Shaping a nanobody against an ArsR-family regulator

A glutamate at the end of a helix places a negative charge in the middle of this binding site, with a hydrophobic patch to one side and an exposed loop to the other. The target is an ArsR-family transcriptional regulator from Arboricoccus pini, possibly a single domain of it. Every structure and effect described here is predicted, and no binding measurements are involved.

Target sequence: MPAVLAALSDPTRLALVMVLAEHGEQPWGDFDLRIGKSTFSHHVKVLREAGLLHHRREGTRCWISLRRDLKSGYGEVLAMLLKLAADDPLVAELAATARLPLPA

Starting nanobody: QVQLVESGGGLVQPGGSLRLSCVDSRSIDSSYRMNWYRQAPGKERELVAALKIFDVTKYADSVKGRFTISRDNAKNTVYLQMRDLKPEDTAVYYCNLIIGYPPENNPWGQGTQVTVSS

Predicted complex (target, then binder):
């Protein structure tokens, strides 16, 4: 419990989770959020170590996704947090302005 | 090619009910978001309902309380239950599943017509 709460206490990490919930699996490193002082890799590591993200390697490309097989009870917690996050102006704006992999 | 099959549309009187179905044998369990969109003639396509990860739902304001999105993983089916239908609900309804990047791999159905008319 504490590790999950700590991982989600940051507006950028919560926005990342929301983007993955909305858009599904995304390529690592091609995916950008407006953030102050943290790197993307750090945020992914924190979320992965909390058991929230899945990381998949395919050739030279890495992919991140939100785990659907969370421990009992955490799915409900995350569902409520994502519902509230959609109405939070800061988190919603970070998620809406996230740079997903660009078209050619 | 399109792997989604929509059904359940038709002609109905105001106040009536319809249930739309969207079947995809490959993708329901792997999707992060299941959407129903609609497009009326001369209008842009709009999101009507979404079923997100962990069963979080979202509805357009115009359909809240009247439409319910749900799923049956055993049948690989997403439903849109529409009640108290109004003439302004007349549109082609499309289902769409979100799996991930690139967006072109997120399947769409061909659409099913819903007409609400006396």
């Amino acid at each position: 419990m504490p590790a999950v709460l700590a991982a989600l206490s940051d507006p950028t990490r919560l926005a990342l989770v929301m983007v993955l919930a909305e858009h599904g699996e995304q390529p690592w490193g091609d995916f950008d959020l407006r953030i102050g002082k943290s790197t993307f890799s750090h945020h992914v590591k924190v979320l992965r170590e909390a058991g929230l993200l899945h990381h998949r390697r395919e050739g030279t490309r890495c992919w991140i996704s939100l785990r659907r097989d969370l421990k009992s009870g955490y799915g409900e917690v995350l569902a409520m947090l994502l519902k509230l996050a959609a109405d939070d102006p800061l988190v919603a704006e970070l998620a809406a302005t996230a740079r997903l992999p660009l078209p050619a | 090619q399109v792997q989604l099959v929509e059904s359940g549309g038709g002609l109905v009187q105001p106040g009536g009910s319809l249930r739309l179905s969207c079947v995809d044998s490959r993708s329901i369990d792997s999707s992060y978001r299941m959407n129903w969109y609609r497009q009326a003639p001369g209008k842009e396509r709009e999101l009507v309902a979404a079923l997100k990860i962990f069963d979080v739902t979202k509805y357009a304001d115009s359909v809240k309380g009247r439409f319910t999105i749900s799923r049956d993983n055993a049948k690989n089916t997403v439903y849109l239950q529409m009640r108290d239908l109004k003439p302004e609900d007349t549109a082609v309804y499309y289902c769409n599943l979100i799996i991930g990047y690139p967006p072109e791999n997120n399947p769409w159905g061909q659409g099913t017509q819903v007409t609400v008319s006396s």

Residues are numbered sequentially along each chain, not by an antibody scheme. Initially, the binder's Arg33 and Lys52 form salt bridges with that glutamate, Glu22. Its CDR2 covers the hydrophobic patch, while its CDR3 follows the loop around target Glu25. Each variant is built from and compared with the incumbent, the best design so far.

What happens with Tyr32→Arg in the binder's CDR1?

Result: The mutation is expected to hurt badly. Tyrosine lies against target Ala21, Gly24, Leu66 and Arg68, hydrogen bonding to Arg68 and the Leu66 backbone. The arginine variant cannot be placed reliably, perhaps because it trades a flat ring for a positive charge beside Arg68.

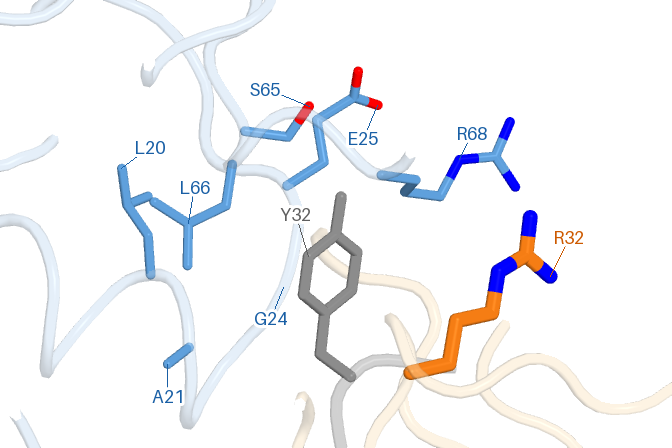
Tyr32→Arg near target Ala21, Leu66 and Arg68, with the old side chain gray, the new one orange and target residues blue. These views use one predicted model apiece and draw its polar contacts as dashes; some don't hold up in repeat predictions, and the text doesn't count them.

How does Ile98→Lys in CDR3 fare?

Result: The calculation strongly disfavors it. Isoleucine rests against target His23, and with lysine the binding position becomes uncertain. A flexible, charged chain may be a poor substitute for a compact hydrophobic surface.

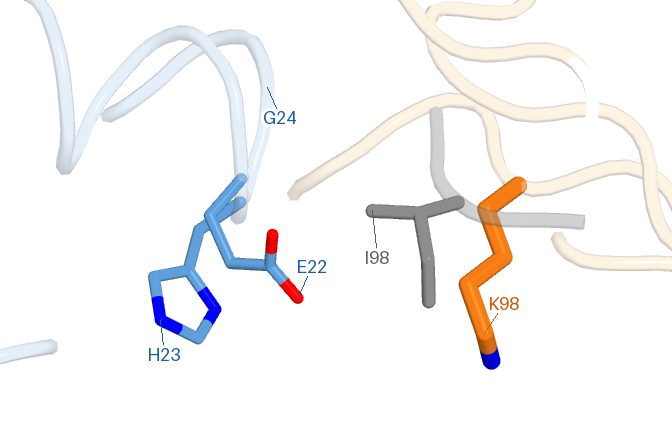
Ile98→Lys beside target Glu22, His23 and Gly24.

What does Ile53→Asp do in CDR2?

Result: The modelled interface improves, and this variant becomes the incumbent. Isoleucine touches target Ala21, Leu66 and Arg68. Aspartate gives up Arg68, keeps the others and adds a backbone-to-backbone hydrogen bond with Ala21.

Elsewhere, binder Lys58 gains a salt bridge to target Glu22, Lys52 settles against Glu22, and Arg33 meets Gly24. Binder Asp29 loses its backbone hydrogen bond to Arg68, while Tyr32 loses its Gly24 contact and its bond to the Leu66 backbone. Since aspartate forms no salt bridge itself, the gain may come from this reseating.

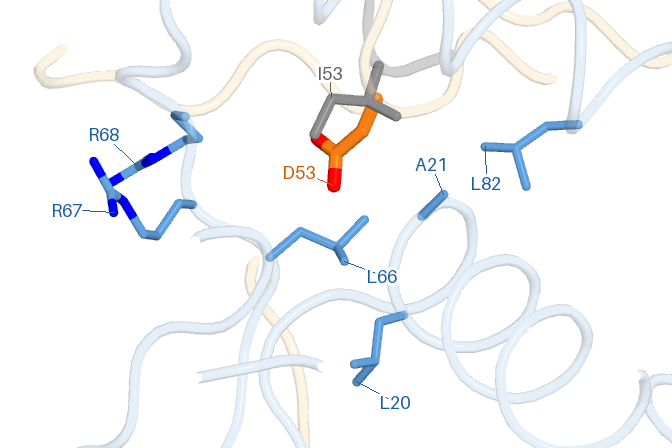
Ile53→Asp among target Ala21, Leu66 and Arg68.

With Asp53 carried forward, what comes of Gly100→Tyr in CDR3?

Result: This variant is predicted to bind much worse. Glycine only skims the target from His23 to Gln26, and tyrosine leaves no dependable complex. The binder's flanking residues, 99 and 101, hydrogen bond backbone to backbone with target Glu25, a pairing that a large ring could disturb.

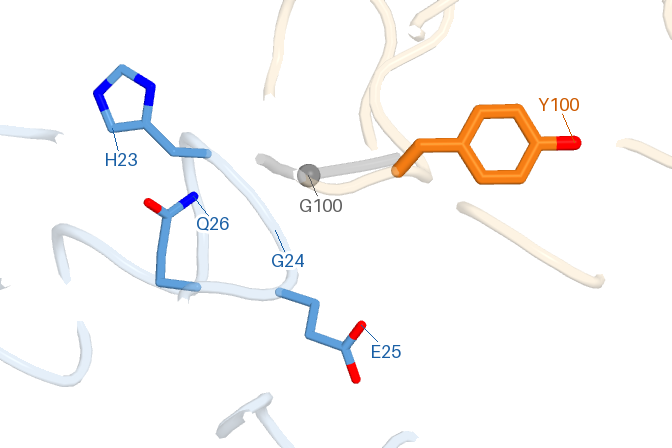
Gly100→Tyr, overlaid on the earlier design's pose, beside target His23 through Gln26.

What about Ile98→Gly in CDR3?

Result: The modelled interface deteriorates sharply, with no trustworthy placement of the binder. Glycine removes the side chain that meets target His23 and may also loosen the base of CDR3.

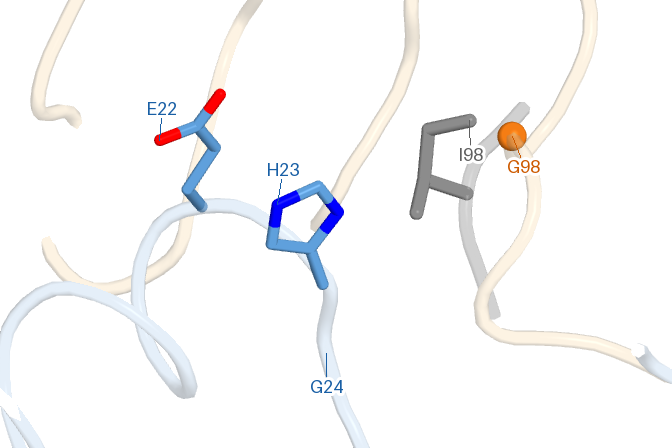
Ile98→Gly near target Glu22, His23 and Gly24.

How does the design respond to Ser30→Tyr in CDR1?

Result: Predicted binding is about the same, so the incumbent stays. Serine has no consistent target contact, and tyrosine merely brushes target Arg68. The position seems too peripheral for a ring to contribute.

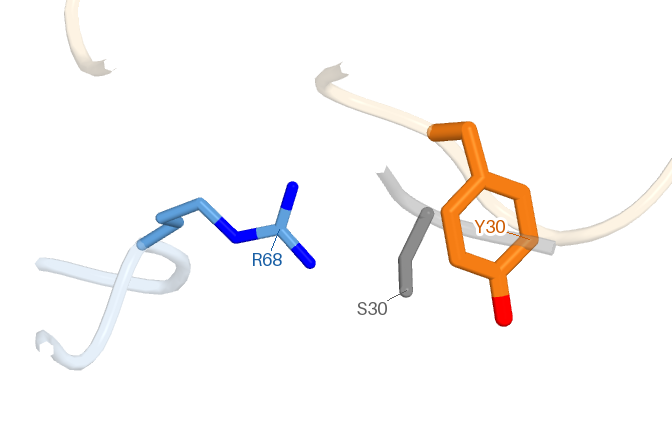
Ser30→Tyr with target Arg68.

And Ser31→Gln, one position along?

Result: The calculation shows no real preference, and serine is kept. Either side chain only grazes target Arg68, so the longer polar group apparently finds no useful partner.

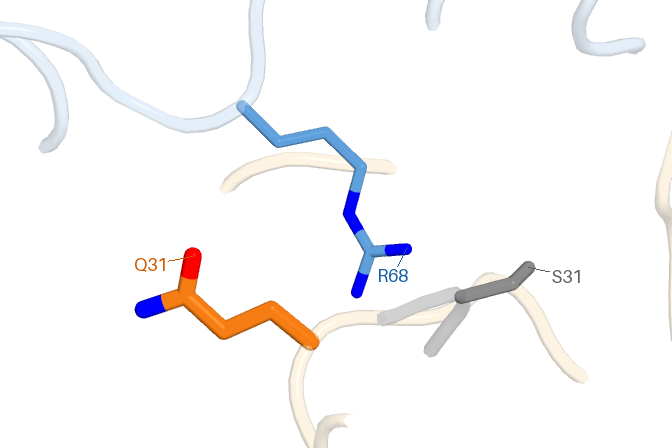
Ser31→Gln near target Arg68, with the old binder overlaid on the new pose.

What follows from Ile98→Leu in CDR3?

Result: It is expected to hurt greatly. Where isoleucine meets target His23, its isomer yields no credible binding arrangement. Lysine, glycine and leucine all lack isoleucine's branch next to the backbone, so shape or backbone preference may matter beyond hydrophobicity.

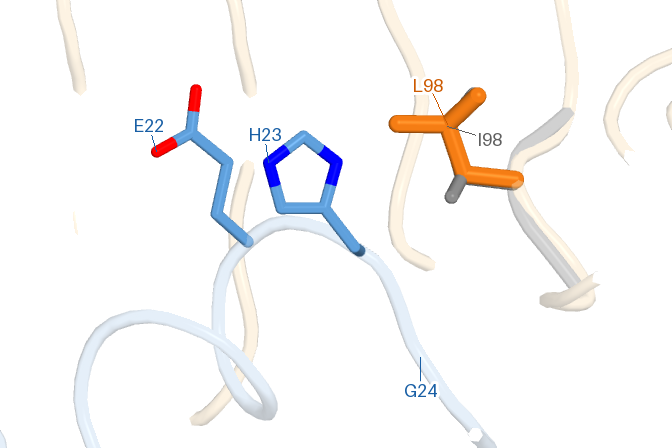
Ile98→Leu next to target Glu22, His23 and Gly24.

How does Phe54→Tyr in CDR2 turn out?

Result: Much worse binding is predicted. Phenylalanine nestles among target Leu66, Leu70, Gly75, Leu78 and Ala79, whereas the tyrosine variant has no well-defined position. The added hydroxyl may lack room or a hydrogen-bond partner in this nonpolar patch.

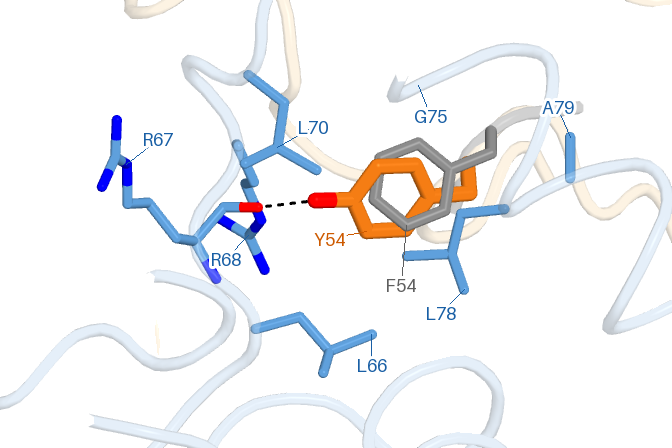
Phe54→Tyr among target Leu66, Leu70, Gly75, Leu78 and Ala79.

What is the effect of Ser31→Thr in CDR1?

Result: The modelled interface rates about the same, and the mutation is not kept. Serine scarcely reaches target Arg68, while threonine leans on it and hydrogen bonds to it through backbone and side chain. These contacts bring no clear gain, possibly because they compete with water.

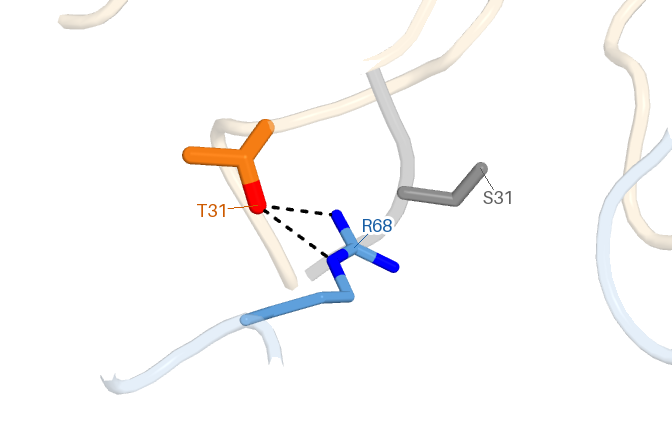
Ser31→Thr beside target Arg68, with the old binder superposed on the new pose.

Where does Phe54→His in CDR2 lead?

Result: It is heavily disfavored by the calculation. Phenylalanine's fit among the target's leucines gives way to an uncertain complex. Histidine is smaller and tyrosine larger, but both add polarity, which suggests that the patch prefers a wholly nonpolar ring.

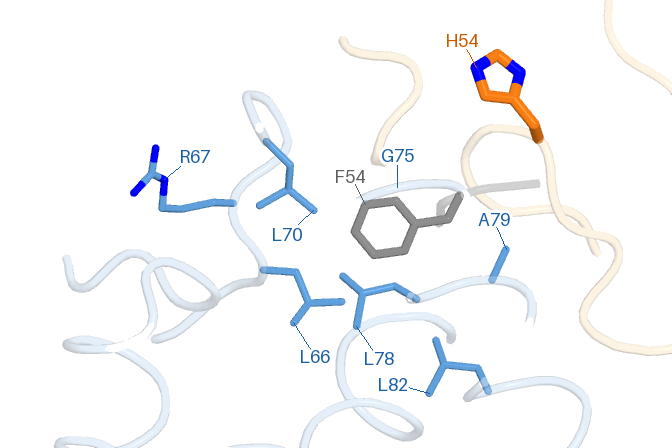
Phe54→His, overlaid on the earlier design's pose, near target Leu66, Leu70, Leu78 and Ala79.

What happens with Arg33→Gly in CDR1?

Result: The modelled interface deteriorates markedly. Arginine lies along target Glu22 and Gly24, whereas glycine makes no lasting contact. Binder Ser31 moves against target Arg68, but Lys58 loses its salt bridge to Glu22. Arginine may therefore help hold the charged cluster in place.

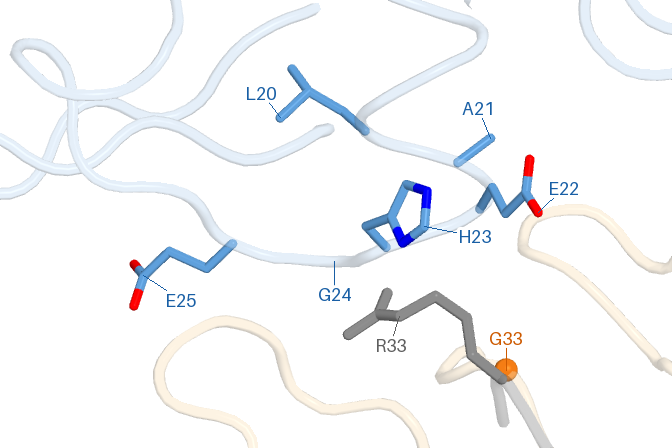
Arg33→Gly near target Glu22 and Gly24.

How does Glu104→Asp in CDR3 compare?

Result: Little change is expected, and the incumbent stands. Glutamate just brushes target Pro103, and the shorter aspartate has no regular partner. That slight contact appears to contribute little.

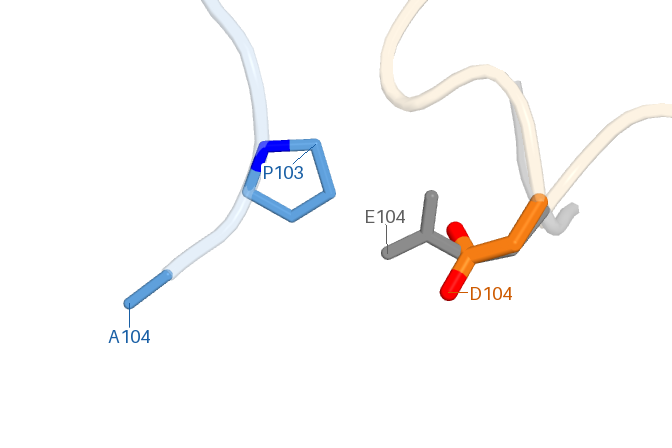
Glu104→Asp near target Pro103 and Ala104.

What does Tyr101→Gly do in CDR3?

Result: The variant is favored by the calculation and becomes the incumbent. Tyrosine contacts target Gln26, Pro27, Trp63 and Pro101, and hydrogen bonds to the target's Leu102 backbone. Glycine gives these up but keeps the backbone pairing with target Glu25. Binder Pro102 now meets target Pro101, and binder Pro103 meets target Pro103. Removing the ring may let CDR3 settle against the target's tail.

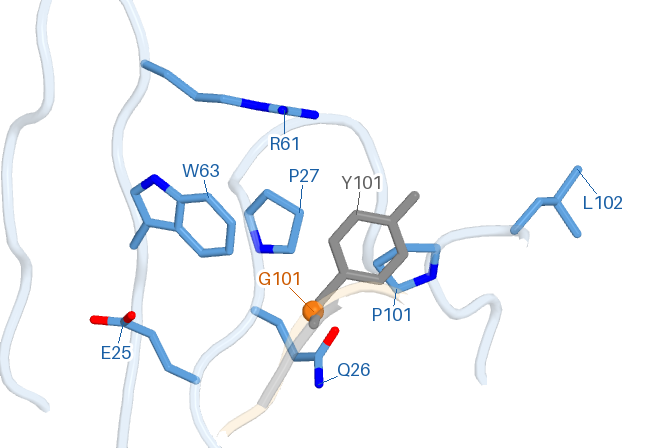
Tyr101→Gly near target Glu25, Gln26, Pro27, Trp63 and Pro101.

With Asp53 and Gly101 both in place, how does Arg33→Gly fare?

Result: Again, it is predicted to bind far worse. The side chain that meets target Glu22 and Gly24 is gone, and this time the binder's placement is unreliable. The altered CDR3 does not appear to compensate.

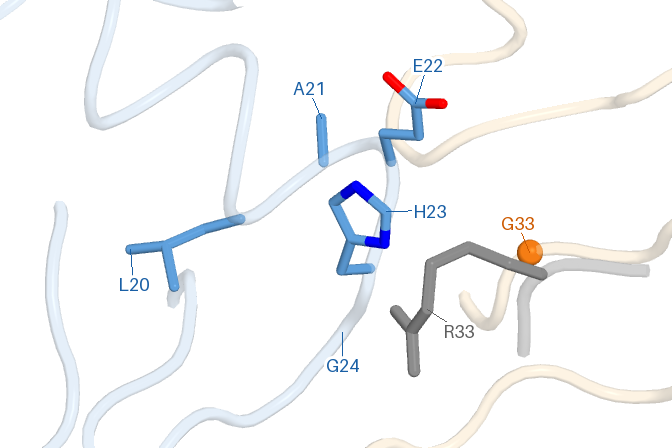
Arg33→Gly beside target Ala21, Glu22, His23 and Gly24.

And what of Arg33→Leu in CDR1?

Result: This mutation is expected to hurt severely, and no convincing complex emerges. Like glycine, leucine lacks arginine's reach and positive charge, either of which could matter beside target Glu22 and Gly24.

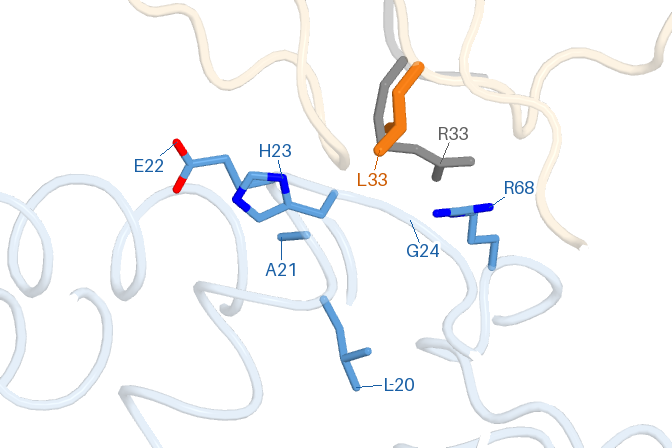
Arg33→Leu near target Glu22, Gly24 and Arg68.

The best design overall carries Ile53→Asp and Tyr101→Gly. It is predicted to bind far better than the starting nanobody, although its modelled interface earns only moderate confidence.

Final nanobody: QVQLVESGGGLVQPGGSLRLSCVDSRSIDSSYRMNWYRQAPGKERELVAALKDFDVTKYADSVKGRFTISRDNAKNTVYLQMRDLKPEDTAVYYCNLIIGGPPENNPWGQGTQVTVSS

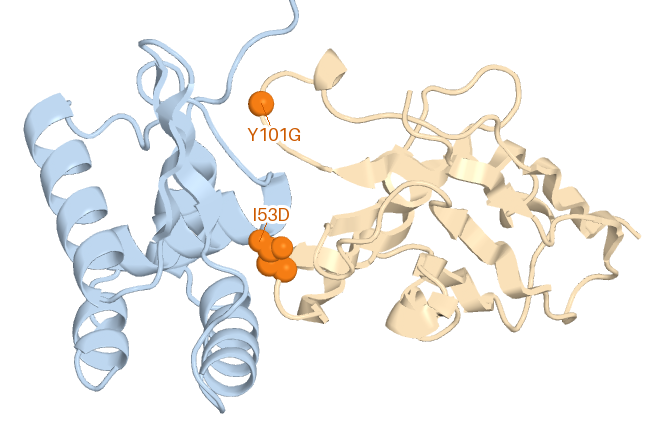
The final complex, with the target pale blue, the binder pale orange and the side chains changed by Ile53→Asp and Tyr101→Gly as orange spheres.

What, then, does this target want? The predictions favor long, positive side chains around its Glu22, with binder Arg33 lying alongside and Lys52 and Lys58 forming salt bridges. For the hydrophobic patch, they favor the nonpolar ring of binder Phe54, with Val56 nearby against target Ala79 and Leu82. Binder Asp53 accompanies a backbone hydrogen bond to target Ala21, and Tyr32 rests against target Arg68.

In CDR3, the predictions favor isoleucine at 98 against target His23 and glycine at 100 and 101. The backbone of binder residues 99 and 101 pairs with target Glu25, and the following prolines meet the target's tail. Binder positions 30, 31 and 104 tolerate the mutations tried without clear gain. The changes to avoid, by these predictions, are arginine at 32, glycine or leucine at 33, a polar ring at 54, a bulky ring at 100, and replacing Ile98, even with leucine.